Shaping an antibody against DddL

An arginine sits on a helix of DddL, a putative dimethylsulfoniopropionate lyase from Cereibacter sphaeroides. Around it lie more charged side chains, a few hydrophobic ones and several loops. This is the surface on offer to our binder, an antibody Fv.

Target: MHSLSERVEQLRLNDCPDWLYLLHEFDALYRQGSDGGSRPIRTHRKRVRDSLALIVEANPAVNDRPPEVKPVTAHLGRALDLGERGAVQGMSRALARVAGRLTWEYGYEKVPKALARKYAYCEILGPRGPICAERLILGFVLFAPSTTYPQHSHKDIEESYISVAGAWSENDAAVHAPGSLILNRPGLEHRITTGDLSPCLLAYAWTGSEERLNQPGMKLSSPRKARIEKGI

Starting antibody: VH: EVQLVQSGAEVKKPGESLKISCKASGYSFTSYWINWVRQMPGKGLEWMGRIYPGDSDTNYAGKFKDQVTISADKSISTAYLQWSSLKASDTAMYYCARLYDYWGYFDYWGQGTLVTVSS VL: DIQMTQSPSSLSASVGDRVTITCRASQDISNYLNWYQQKPGKAPKLLIYDASNLETGVPSRFSGSGSGTDFTFTISSLQPEDIATYYCQQYDNRPYTFGQGTKVEIK

Predicted complex (target, then binder):
């Protein structure tokens, strides 16, 4: 007679101090910022922080994903070095503690060969894990120097980027320093251009319905189509 | 300023077709969902569906799917709600409303279009 | 579909009274709930978004609270201009659904 009473216990966030530390740094990152920021930015920051607090309180499942690298991940060490010297060093330290466990990916079915060498992203918290959540996605995007990343339409998702390391601009606007938040409103085109000297590491957050976050759908735009009509 | 201006009241007979409009101004029409909301006489609010004018993506509440058509003409910043064959039970006030973002709140509403369907 | 149940369906109160309206969702909707005011003959107007955030220009006597399935809307001191029907509305999942409404009248 064989007993089936023994089972593998599900890892939970409270069992994973390095992941929990990283989420604390995400909360701190979204707590920082101008008290006089625009209404959309303040609303988005609050949505991210409120959602994250509820998720952490629920002690969600943590499912390991196989580590995966991309050509751009050769830049990760330098990006973390830069971030540790800058305004958001706590995030860089937290990310470094889990760097070997990250699953880097492209998120598009087809990626131009030139772009595939210059960027990748990883999900930290979301429907695909490792930290399971249904109403929030948190992660990082890493860019090589001299990268243009044309992103099209997020009509069903509210997205923000916060610079951890490196210099970048959106839609040929002013260069953004580490710690700055850019809100990408649904349906707006945006183009990210990174500086020539250093890699760029961005933290990102997506808020949206559970349905959309399970199947987020991302599009590439040509550089000429990256411009879109801004909201009022 | 953001405005949604709806077409005027309609009096129709059962079986007739109808297309009512919602003209938007003061913002990027192609970058926000436009929603349609029904209010039957003396009743509450019912979400009917929405359109993203940038690519014409539409979603319908189940009870209104195949009962109405939602469309948009981005060249004139106008969304439409359309019936191929009206019923007396279609008598209601119809509002268009802009979604602040894809999953937030309805921040601007049209003034409403009263549709009366009677024999 | 997520059903939203408001209570009460109607109420009468005196000027200056505290008014409380509740809204219950048929499943957990986090804080993805809004409150609208509709005065007779007018389009609805947003008062509160994401359960507790007051919309710009809305008087501070209006407030909201709750998360998950149970939500509360409060008028701390009822005024004559607050005669209206109030609706909760969830946006966690499509179809977006409204409560049946609460009609508020002055005694």
């Amino acid at each position: 007679m064989h007993s089936l009473s023994e089972r593998v216990e599900q890892l939970r966030l409270n069992d994973c101090p390095d992941w929990l530390y990283l989420l604390h740094e995400f909360d701190a990152l979204y707590r920082q910022g101008s008290d006089g920021g625009s209404r959309p930015i303040r609303t988005h920051r609050k949505r991210v922080r409120d959602s994250l607090a509820l998720i952490v309180e629920a002690n969600p499942a943590v499912n390991d994903r196989p580590p995966e690298v991309k050509p751009v991940t050769a830049h990760l060490g330098r990006a973390l070095d830069l971030g540790e010297r800058g305004a958001v060093q706590g995030m860089s330290r937290a990310l470094a503690r889990v760097a070997g466990r990250l699953t880097w990916e492209y998120g598009y079915e087809k990626v131009p060969k030139a772009l595939a060498r210059k960027y990748a992203y990883c999900e930290i918290l979301g429907p695909r894990g490792p930290i399971c959540a249904e109403r929030l996605i948190l992660g990082f995007v890493l860019f090589a120097p001299s990268t243009t990343y044309p992103q099209h339409s997020h009509k069903d998702i509210e997205e923000s980027y916060i610079s951890v390391a490196g210099a970048w601009s959106e839609n040929d606007a002013a260069v953004h320093a580490p710690g700055s938040l850019i809100l990408n409103r649904p349906g707006l085109e945006h183009r990210i251009t990174t500086g020539d000297l250093s890699p760029c590491l961005l933290a990102y957050a997506w808020t949206g319905s559970e349905e959309r976050l399970n199947q987020p759908g991302m599009k590439l735009s040509s550089p000429r189509k990256a411009r879109i009509e801004k909201g009022i | 300023e953001v405005q949604l201006v709806q077409s005027g009241a309609e009096v129709k007979k059962p079986g007739e077709s109808l297309k009512i409009s919602c003209k938007a101004s003061g913002y990027s029409f192609t970058s926000y969902w436009i929603n349609w909301v029904r209010q039957m006489p003396g009743k509450g609010l019912e979400w009917m569906g929405r359109i993203y004018p940038g690519d014409s993506d539409t979603n319908y509440a189940g009870k209104f799917k195949d009962q109405v058509t939602i469309s948009a003409d981005k060249s004139i910043s106008t969304a439409y709600l359309q019936w191929s064959s009206l019923k007396a039970s279609d008598t209601a006030m119809y509002y268009c409303a802009r979604l602040y973002d894809y999953w937030g709140y309805f921040d601007y509403w049209g003034q409403g279009t009263l549709v009366t369907v009677s024999s | 579909d997520i059903q939203m149940t408001q209570s009460p369906s109607s109420l009468s109160a005196s000027v200056g009274d505290r008014v409380t309206i509740t809204c219950r969702a048929s499943q957990d909707i986090s804080n993805y709930l809004n409150w609208y005011q509709q005065k007779p003959g007018k389009a609805p107007k947003l008062l509160i978004y994401d359960a507790s955030n007051l919309e710009t220009g809305v008087p501070s006597r209006f407030s909201g609270s709750g998360s998950g399935t149970d939500f509360t809307f409060t008028i701390s001191s009822l005024q004559p201009e607050d005669i209206a029907t109030y609706y909760c509305q969830q946006y966690d999942n499509r179809p977006y659904t409204f409560g049946q409404g609460t009609k508020v009248e002055i005694k």

All structures and changes in binding here are computed, and none is confirmed by experiment. The prefixes H: and L: mark the antibody's heavy and light chains, and unprefixed residues belong to the target. Numbering is sequential along each chain. Each design modifies the current lead, initially the starting antibody.

How do H:Tyr102 to Ser and L:Tyr96 to Trp affect the favourability of binding? Prediction: it is unaffected. These substitutions shrink a side chain in CDR-H3 and enlarge one in CDR-L3. Neither the starting antibody nor this design can be placed reliably on the target.

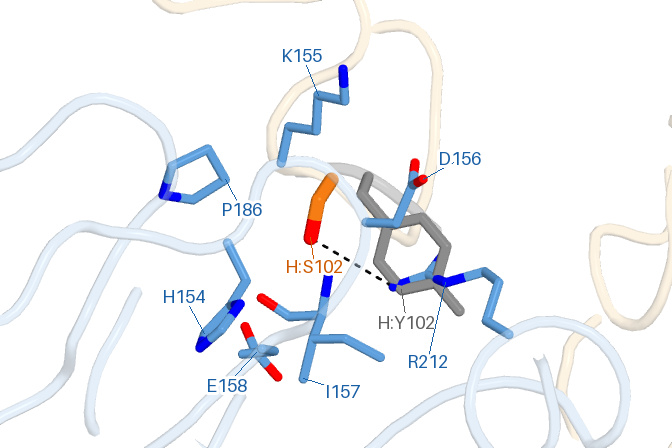
H:Tyr102 to Ser near Asp156 and Ile157, with the old side chain gray, the new one orange and target residues blue. Here and below, any dashes link polar atoms that lie close in one sampled model; the text follows the consensus of the predictions, so the two can differ.

Do H:Ser31 to Trp and H:Trp103 to Ser raise binding? Prediction: they don't; it stays equally poor. Adding an aromatic side chain to CDR-H1 while removing one from CDR-H3 leaves the binding position unresolved.

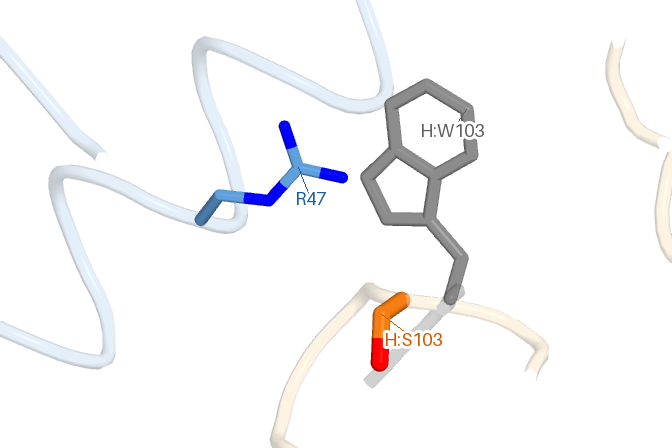
H:Trp103 to Ser near Arg47, with the old binder laid onto the new pose.

Does the H:Trp103 to Tyr design bind more tightly than the current lead? Prediction: no, just as poorly. The smaller aromatic yields no dependable contacts to interpret, and the starting antibody stays.

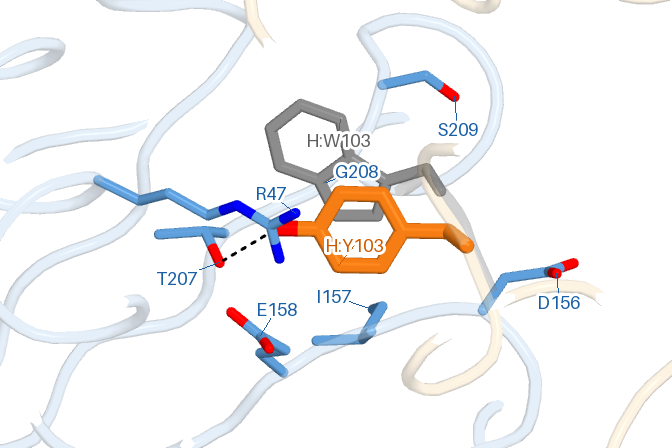
H:Trp103 to Tyr near Arg47, Asp156 and Gly208.

Are H:Tyr102 to Ser and L:Asn31 to Tyr enhancing, neutral or detrimental for affinity? Prediction: strongly enhancing. A defined interface appears. H:Ser102 fits against Asp156 and Ile157 and hydrogen bonds to the backbone of His154 and Ile157. In CDR-L1, L:Tyr31 lies along helix residues Arg47, Asp50, Ser51 and Leu54, hydrogen bonding to Ser51 and the Arg47 backbone.

A small polar residue plausibly suits exposed backbone, while tyrosine offers the helix both a ring and a hydroxyl. Neither substitution is tested alone, and both enter the new lead.

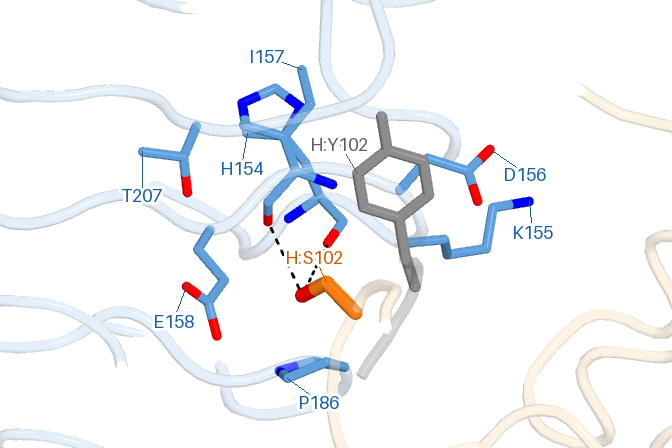
H:Tyr102 to Ser near His154, Asp156 and Ile157.

What happens to the favourability of binding with H:Ser102 to Asn and L:Tyr96 to Trp? Prediction: it falls sharply. The backbone-binding serine is replaced, as is a tyrosine with no consistent target contact. The antibody no longer docks convincingly, so contacts cannot assign the blame.

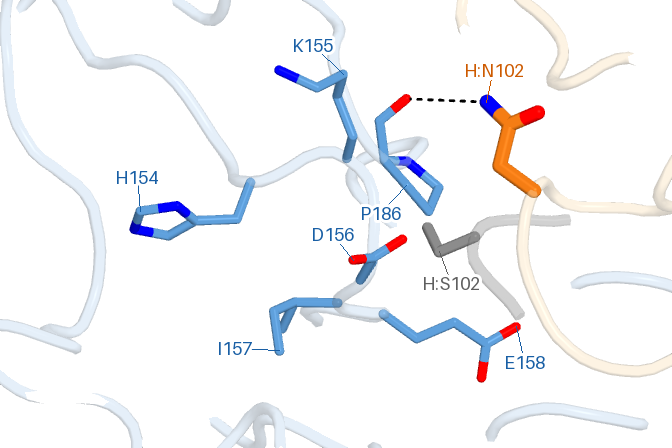
H:Ser102 to Asn near His154, Asp156 and Ile157.

Do H:Tyr100 to Trp and H:Ser102 to Asn strengthen binding? Prediction: they probably weaken it. In CDR-H3, H:Tyr100 only grazes Pro40, whereas tryptophan rests against Pro40, Thr43 and Arg47. However, H:Asn102 keeps the His154 hydrogen bond without the one to Ile157, and H:Trp103 also loses Ile157. Those losses may outweigh the added packing.

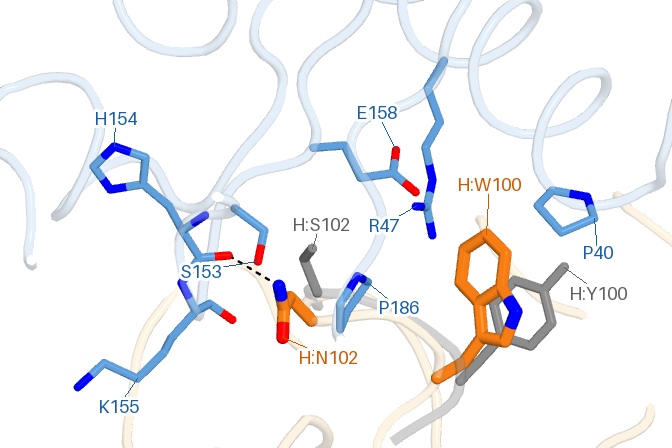
H:Ser102 to Asn and H:Tyr100 to Trp, with Pro40, Arg47 and His154.

Does L:Asn53 to Arg make binding tighter? Prediction: no, about as tight. This CDR-L2 position still touches Lys46 but gives up its hydrogen bond to it. Heavy-chain contacts are both gained and lost, and the current lead stays.

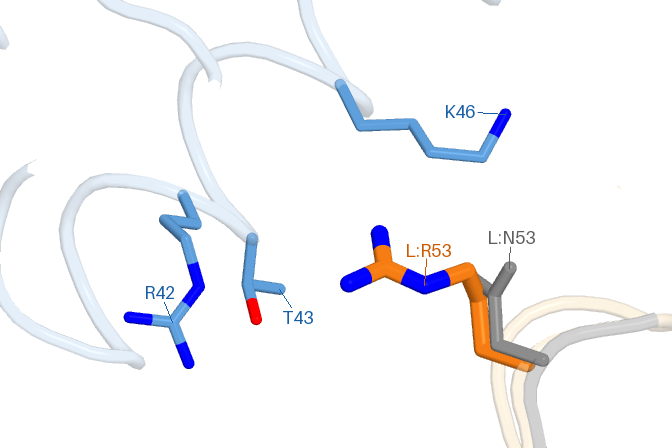
L:Asn53 to Arg near Arg42, Thr43 and Lys46.

How should we classify the effect of L:Ser30 to Trp on affinity? Prediction: strongly enhancing. Serine at this CDR-L1 position touches only Arg135, while tryptophan also reaches Ser51, Leu54 and Ile55. Covering that hydrophobic patch with a broad ring likely explains the gain. L:Tyr32 loses a hydrogen bond to Ser51, but a like-charge approach between L:Asp92 and Glu210 also disappears. This becomes the current lead.

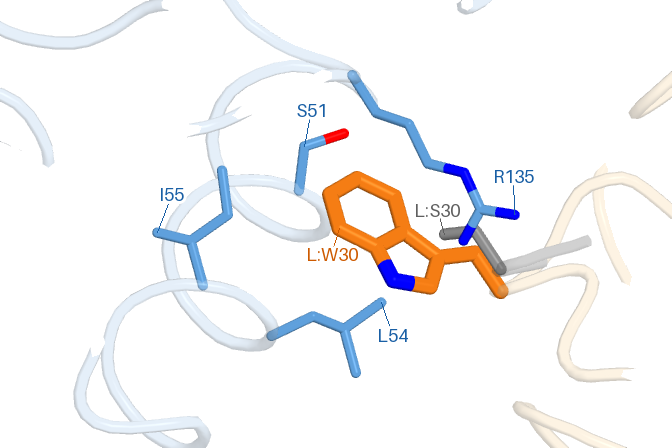
L:Ser30 to Trp near Ser51, Leu54, Ile55 and Arg135.

How does binding respond to H:Ser102 to Asn, H:Gly104 to Asn and L:Tyr96 to Trp? Prediction: it becomes far less favourable. H:Asn102 trades serine's bonds with Asp156 and Ile157 for one to the Lys155 backbone. H:Asn104 presses on Arg47, which glycine merely brushes, possibly displacing CDR-H3. L:Trp96 finds no lasting contact.

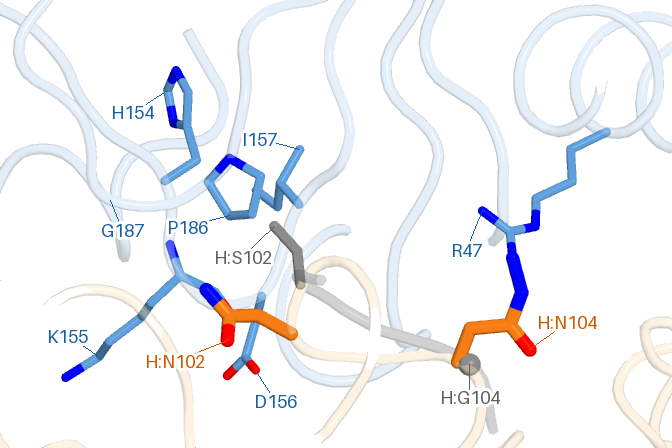
H:Ser102 to Asn and H:Gly104 to Asn, with Arg47, Lys155 and Pro186.

Do H:Ser102 to Asp, H:Gly104 to Ser and L:Tyr96 to Trp raise binding? Prediction: they don't; they lower it greatly. Arg47 gains a hydrogen bond with H:Ser104 and a salt bridge with H:Asp101. But H:Asp102 puts a negative charge beside Asp156, which loses its contacts with H:Trp33. New polar bonds apparently cannot repay the disruption.

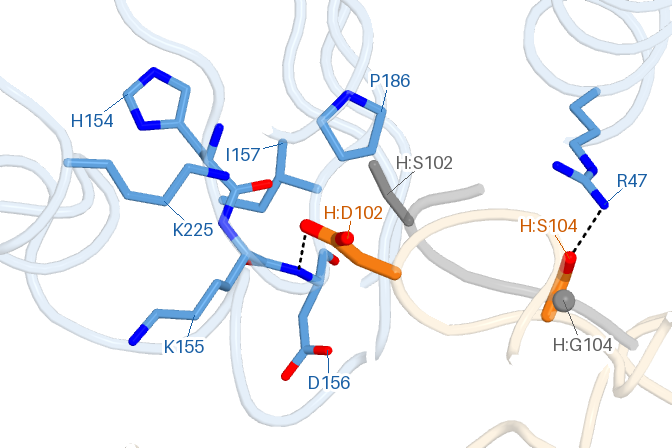
H:Ser102 to Asp and H:Gly104 to Ser, with Arg47, Lys155 and Asp156.

Does a design with H:Ser102 to Asn, L:Trp30 to Tyr and L:Asn53 to Tyr bind more tightly? Prediction: no, less tightly. L:Tyr53 adds a hydrogen bond to Lys46, but the smaller ring of L:Tyr30 misses Ser51, and H:Asn102 lacks serine's hold on Ile157. Either loss could contribute.

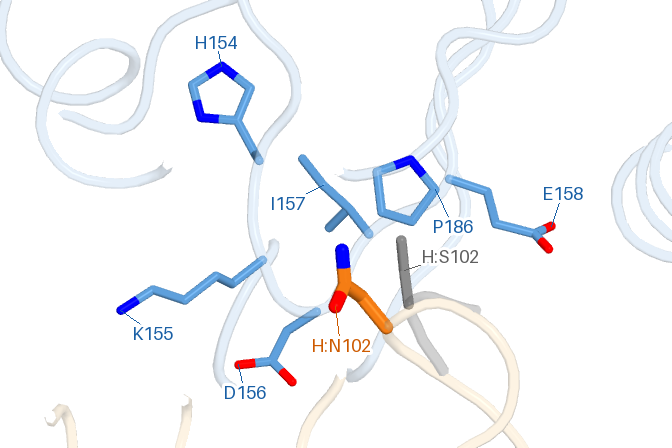
H:Ser102 to Asn near Lys155, Asp156 and Pro186.

Are H:Ser102 to Asn, L:Trp30 to Tyr and L:Asn53 to Arg enhancing, neutral or detrimental? Prediction: slightly enhancing, and all three carry forward. H:Asn102 bonds to the backbone of His154, Asp156 and Ile157, L:Tyr30 covers Leu54 and Ile55, and L:Arg53 leans on Lys46. Only L:53 differs from the previous design, so arginine outperforms tyrosine here. Since it is neutral alone, its benefit may depend on the other substitutions.

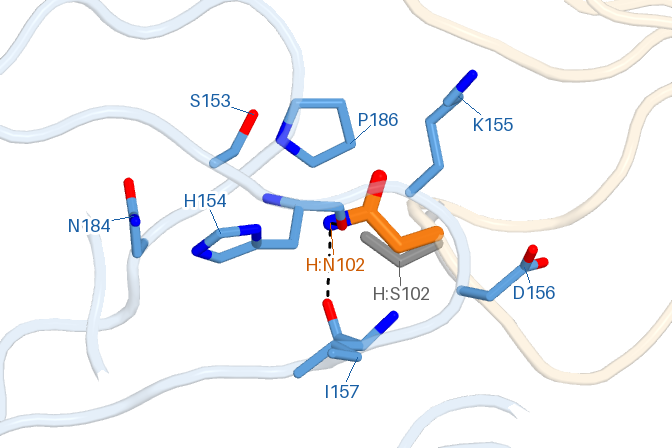
H:Ser102 to Asn near His154, Asp156, Ile157 and Pro186.

How do H:Arg98 to Lys, L:Tyr30 to Trp and L:Tyr96 to Trp affect the favourability of binding? Prediction: it goes down. L:Trp30 regains Ser51, but H:Asn102 loses its bonds to His154 and Asp156, and H:Trp103 its backbone bond to Arg47. Neither L:Trp96 nor H:Lys98, at the base of CDR-H3, consistently meets the target, so any harm from them is probably indirect.

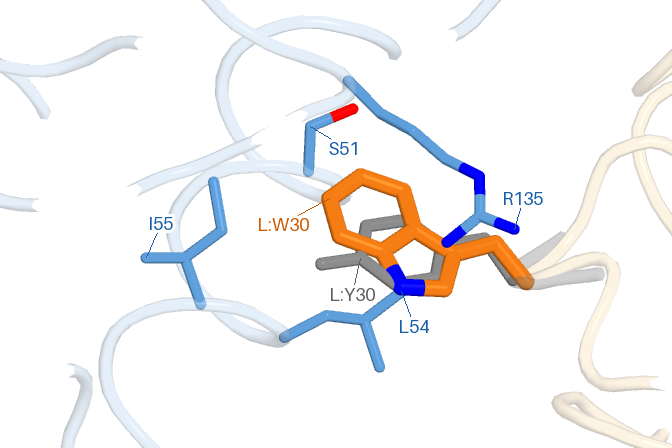
L:Tyr30 to Trp near Ser51, Leu54, Ile55 and Arg135.

Do H:Gly104 to Asp, L:Tyr30 to Ser and L:Arg53 to Asn improve binding? Prediction: they don't; it drops steeply. The design removes the ring over Leu54 and Ile55, shortens the side chain beside Lys46 and adds one near Arg47. No trustworthy complex remains to separate these effects.

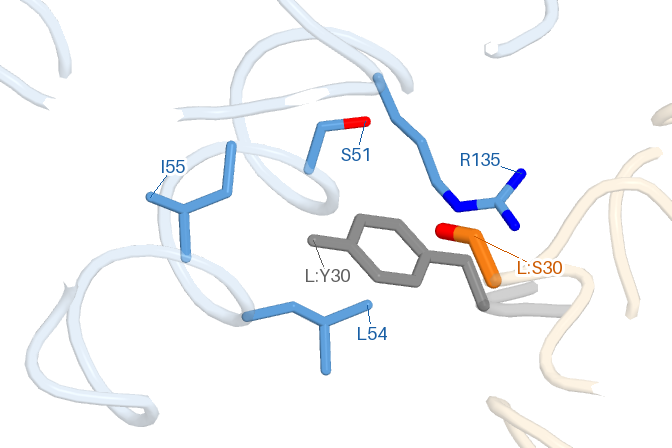
L:Tyr30 to Ser near Leu54, Ile55 and Arg135.

Is binding tighter with H:Tyr100 to Trp, L:Tyr30 to Trp and L:Ser52 to Asp? Prediction: yes, slightly. H:Trp100 turns glancing contacts with Pro40 and Thr43 into packing, and L:Trp30 reaches Ser51 again. In CDR-L2, L:Asp52 forms a salt bridge with Lys46 where serine has no stable partner, while H:Asp57 gains one with Arg212. Packing and charge pairing may both help, and all three substitutions join the current lead.

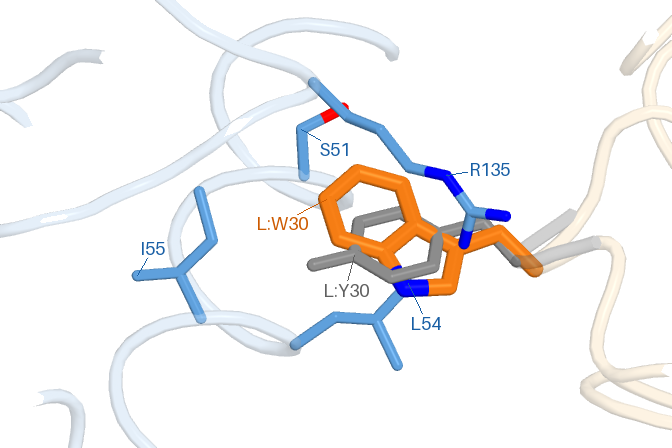
L:Tyr30 to Trp beside Ser51, Leu54, Ile55 and Arg135.

What kind of effect do H:Arg98 to Lys, H:Gly104 to Thr and H:Tyr108 to Ser have on affinity? Prediction: strongly detrimental. Of these CDR-H3 residues, only H:Thr104 engages the target, packing against Arg47 and hydrogen bonding to it. H:Asp101 switches its salt bridge from Arg185 to Arg47, and H:Asp57 loses Arg212, suggesting a shifted interface.

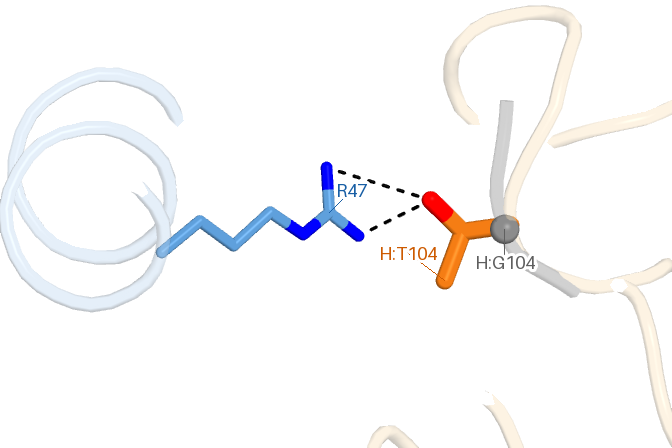
H:Gly104 to Thr beside Arg47.

How does H:Gly104 to Thr alone affect the favourability of binding? Prediction: it falls sharply. Threonine again hydrogen bonds to Arg47, but H:Ser31 and H:Tyr32 come off Pro186, and H:Asp57 loses Arg212. This substitution is enough to do the damage, perhaps because the loop needs glycine's small size or backbone freedom.

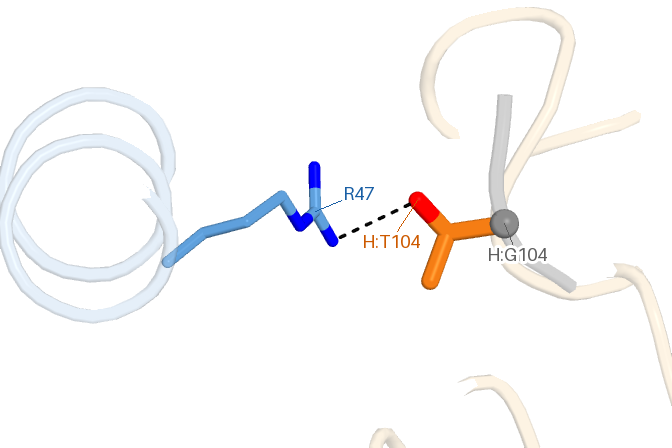
H:Gly104 to Thr near Arg47.

The best design overall carries H:Tyr100 to Trp, H:Tyr102 to Asn, L:Ser30 to Trp, L:Asn31 to Tyr, L:Ser52 to Asp and L:Asn53 to Arg. Its interface is confidently modelled, and its predicted binding is far better than the starting antibody's.

Its sequence: VH: EVQLVQSGAEVKKPGESLKISCKASGYSFTSYWINWVRQMPGKGLEWMGRIYPGDSDTNYAGKFKDQVTISADKSISTAYLQWSSLKASDTAMYYCARLWDNWGYFDYWGQGTLVTVSS VL: DIQMTQSPSSLSASVGDRVTITCRASQDIWYYLNWYQQKPGKAPKLLIYDADRLETGVPSRFSGSGSGTDFTFTISSLQPEDIATYYCQQYDNRPYTFGQGTKVEIK

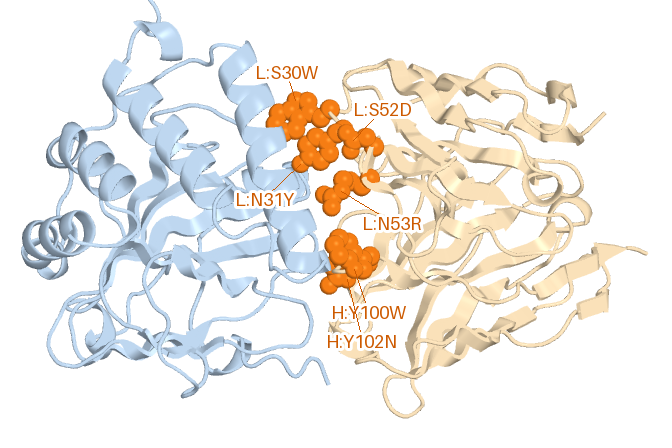
The whole complex, with the target pale blue, the binder pale orange and side chains that differ from the start as orange spheres.

So what does DddL want? The predictions favour aromatic residues along the helix from Arg47 to Ile55: tyrosine at L:31 and a large ring at L:30, where tryptophan gives the clearest gain from a single substitution. At H:102 they favour a small, neutral hydrogen bonder facing the backbone from His154 to Ile157, either serine or, in some combinations, asparagine.

Around this core, the best model packs H:Trp100 against Pro40 and Thr43 and pairs acidic residues with the target's positive charges, including L:Asp50 with Arg47, L:Asp52 with Lys46, H:Asp101 with Arg185, and H:Asp55 and H:Asp57 with Lys155.

The predictions argue against replacing H:Gly104, since every design that does so fares far worse, even when it adds a hydrogen bond to Arg47. Tryptophan at L:96 also deserves caution: although never tested alone, it appears in no improved design.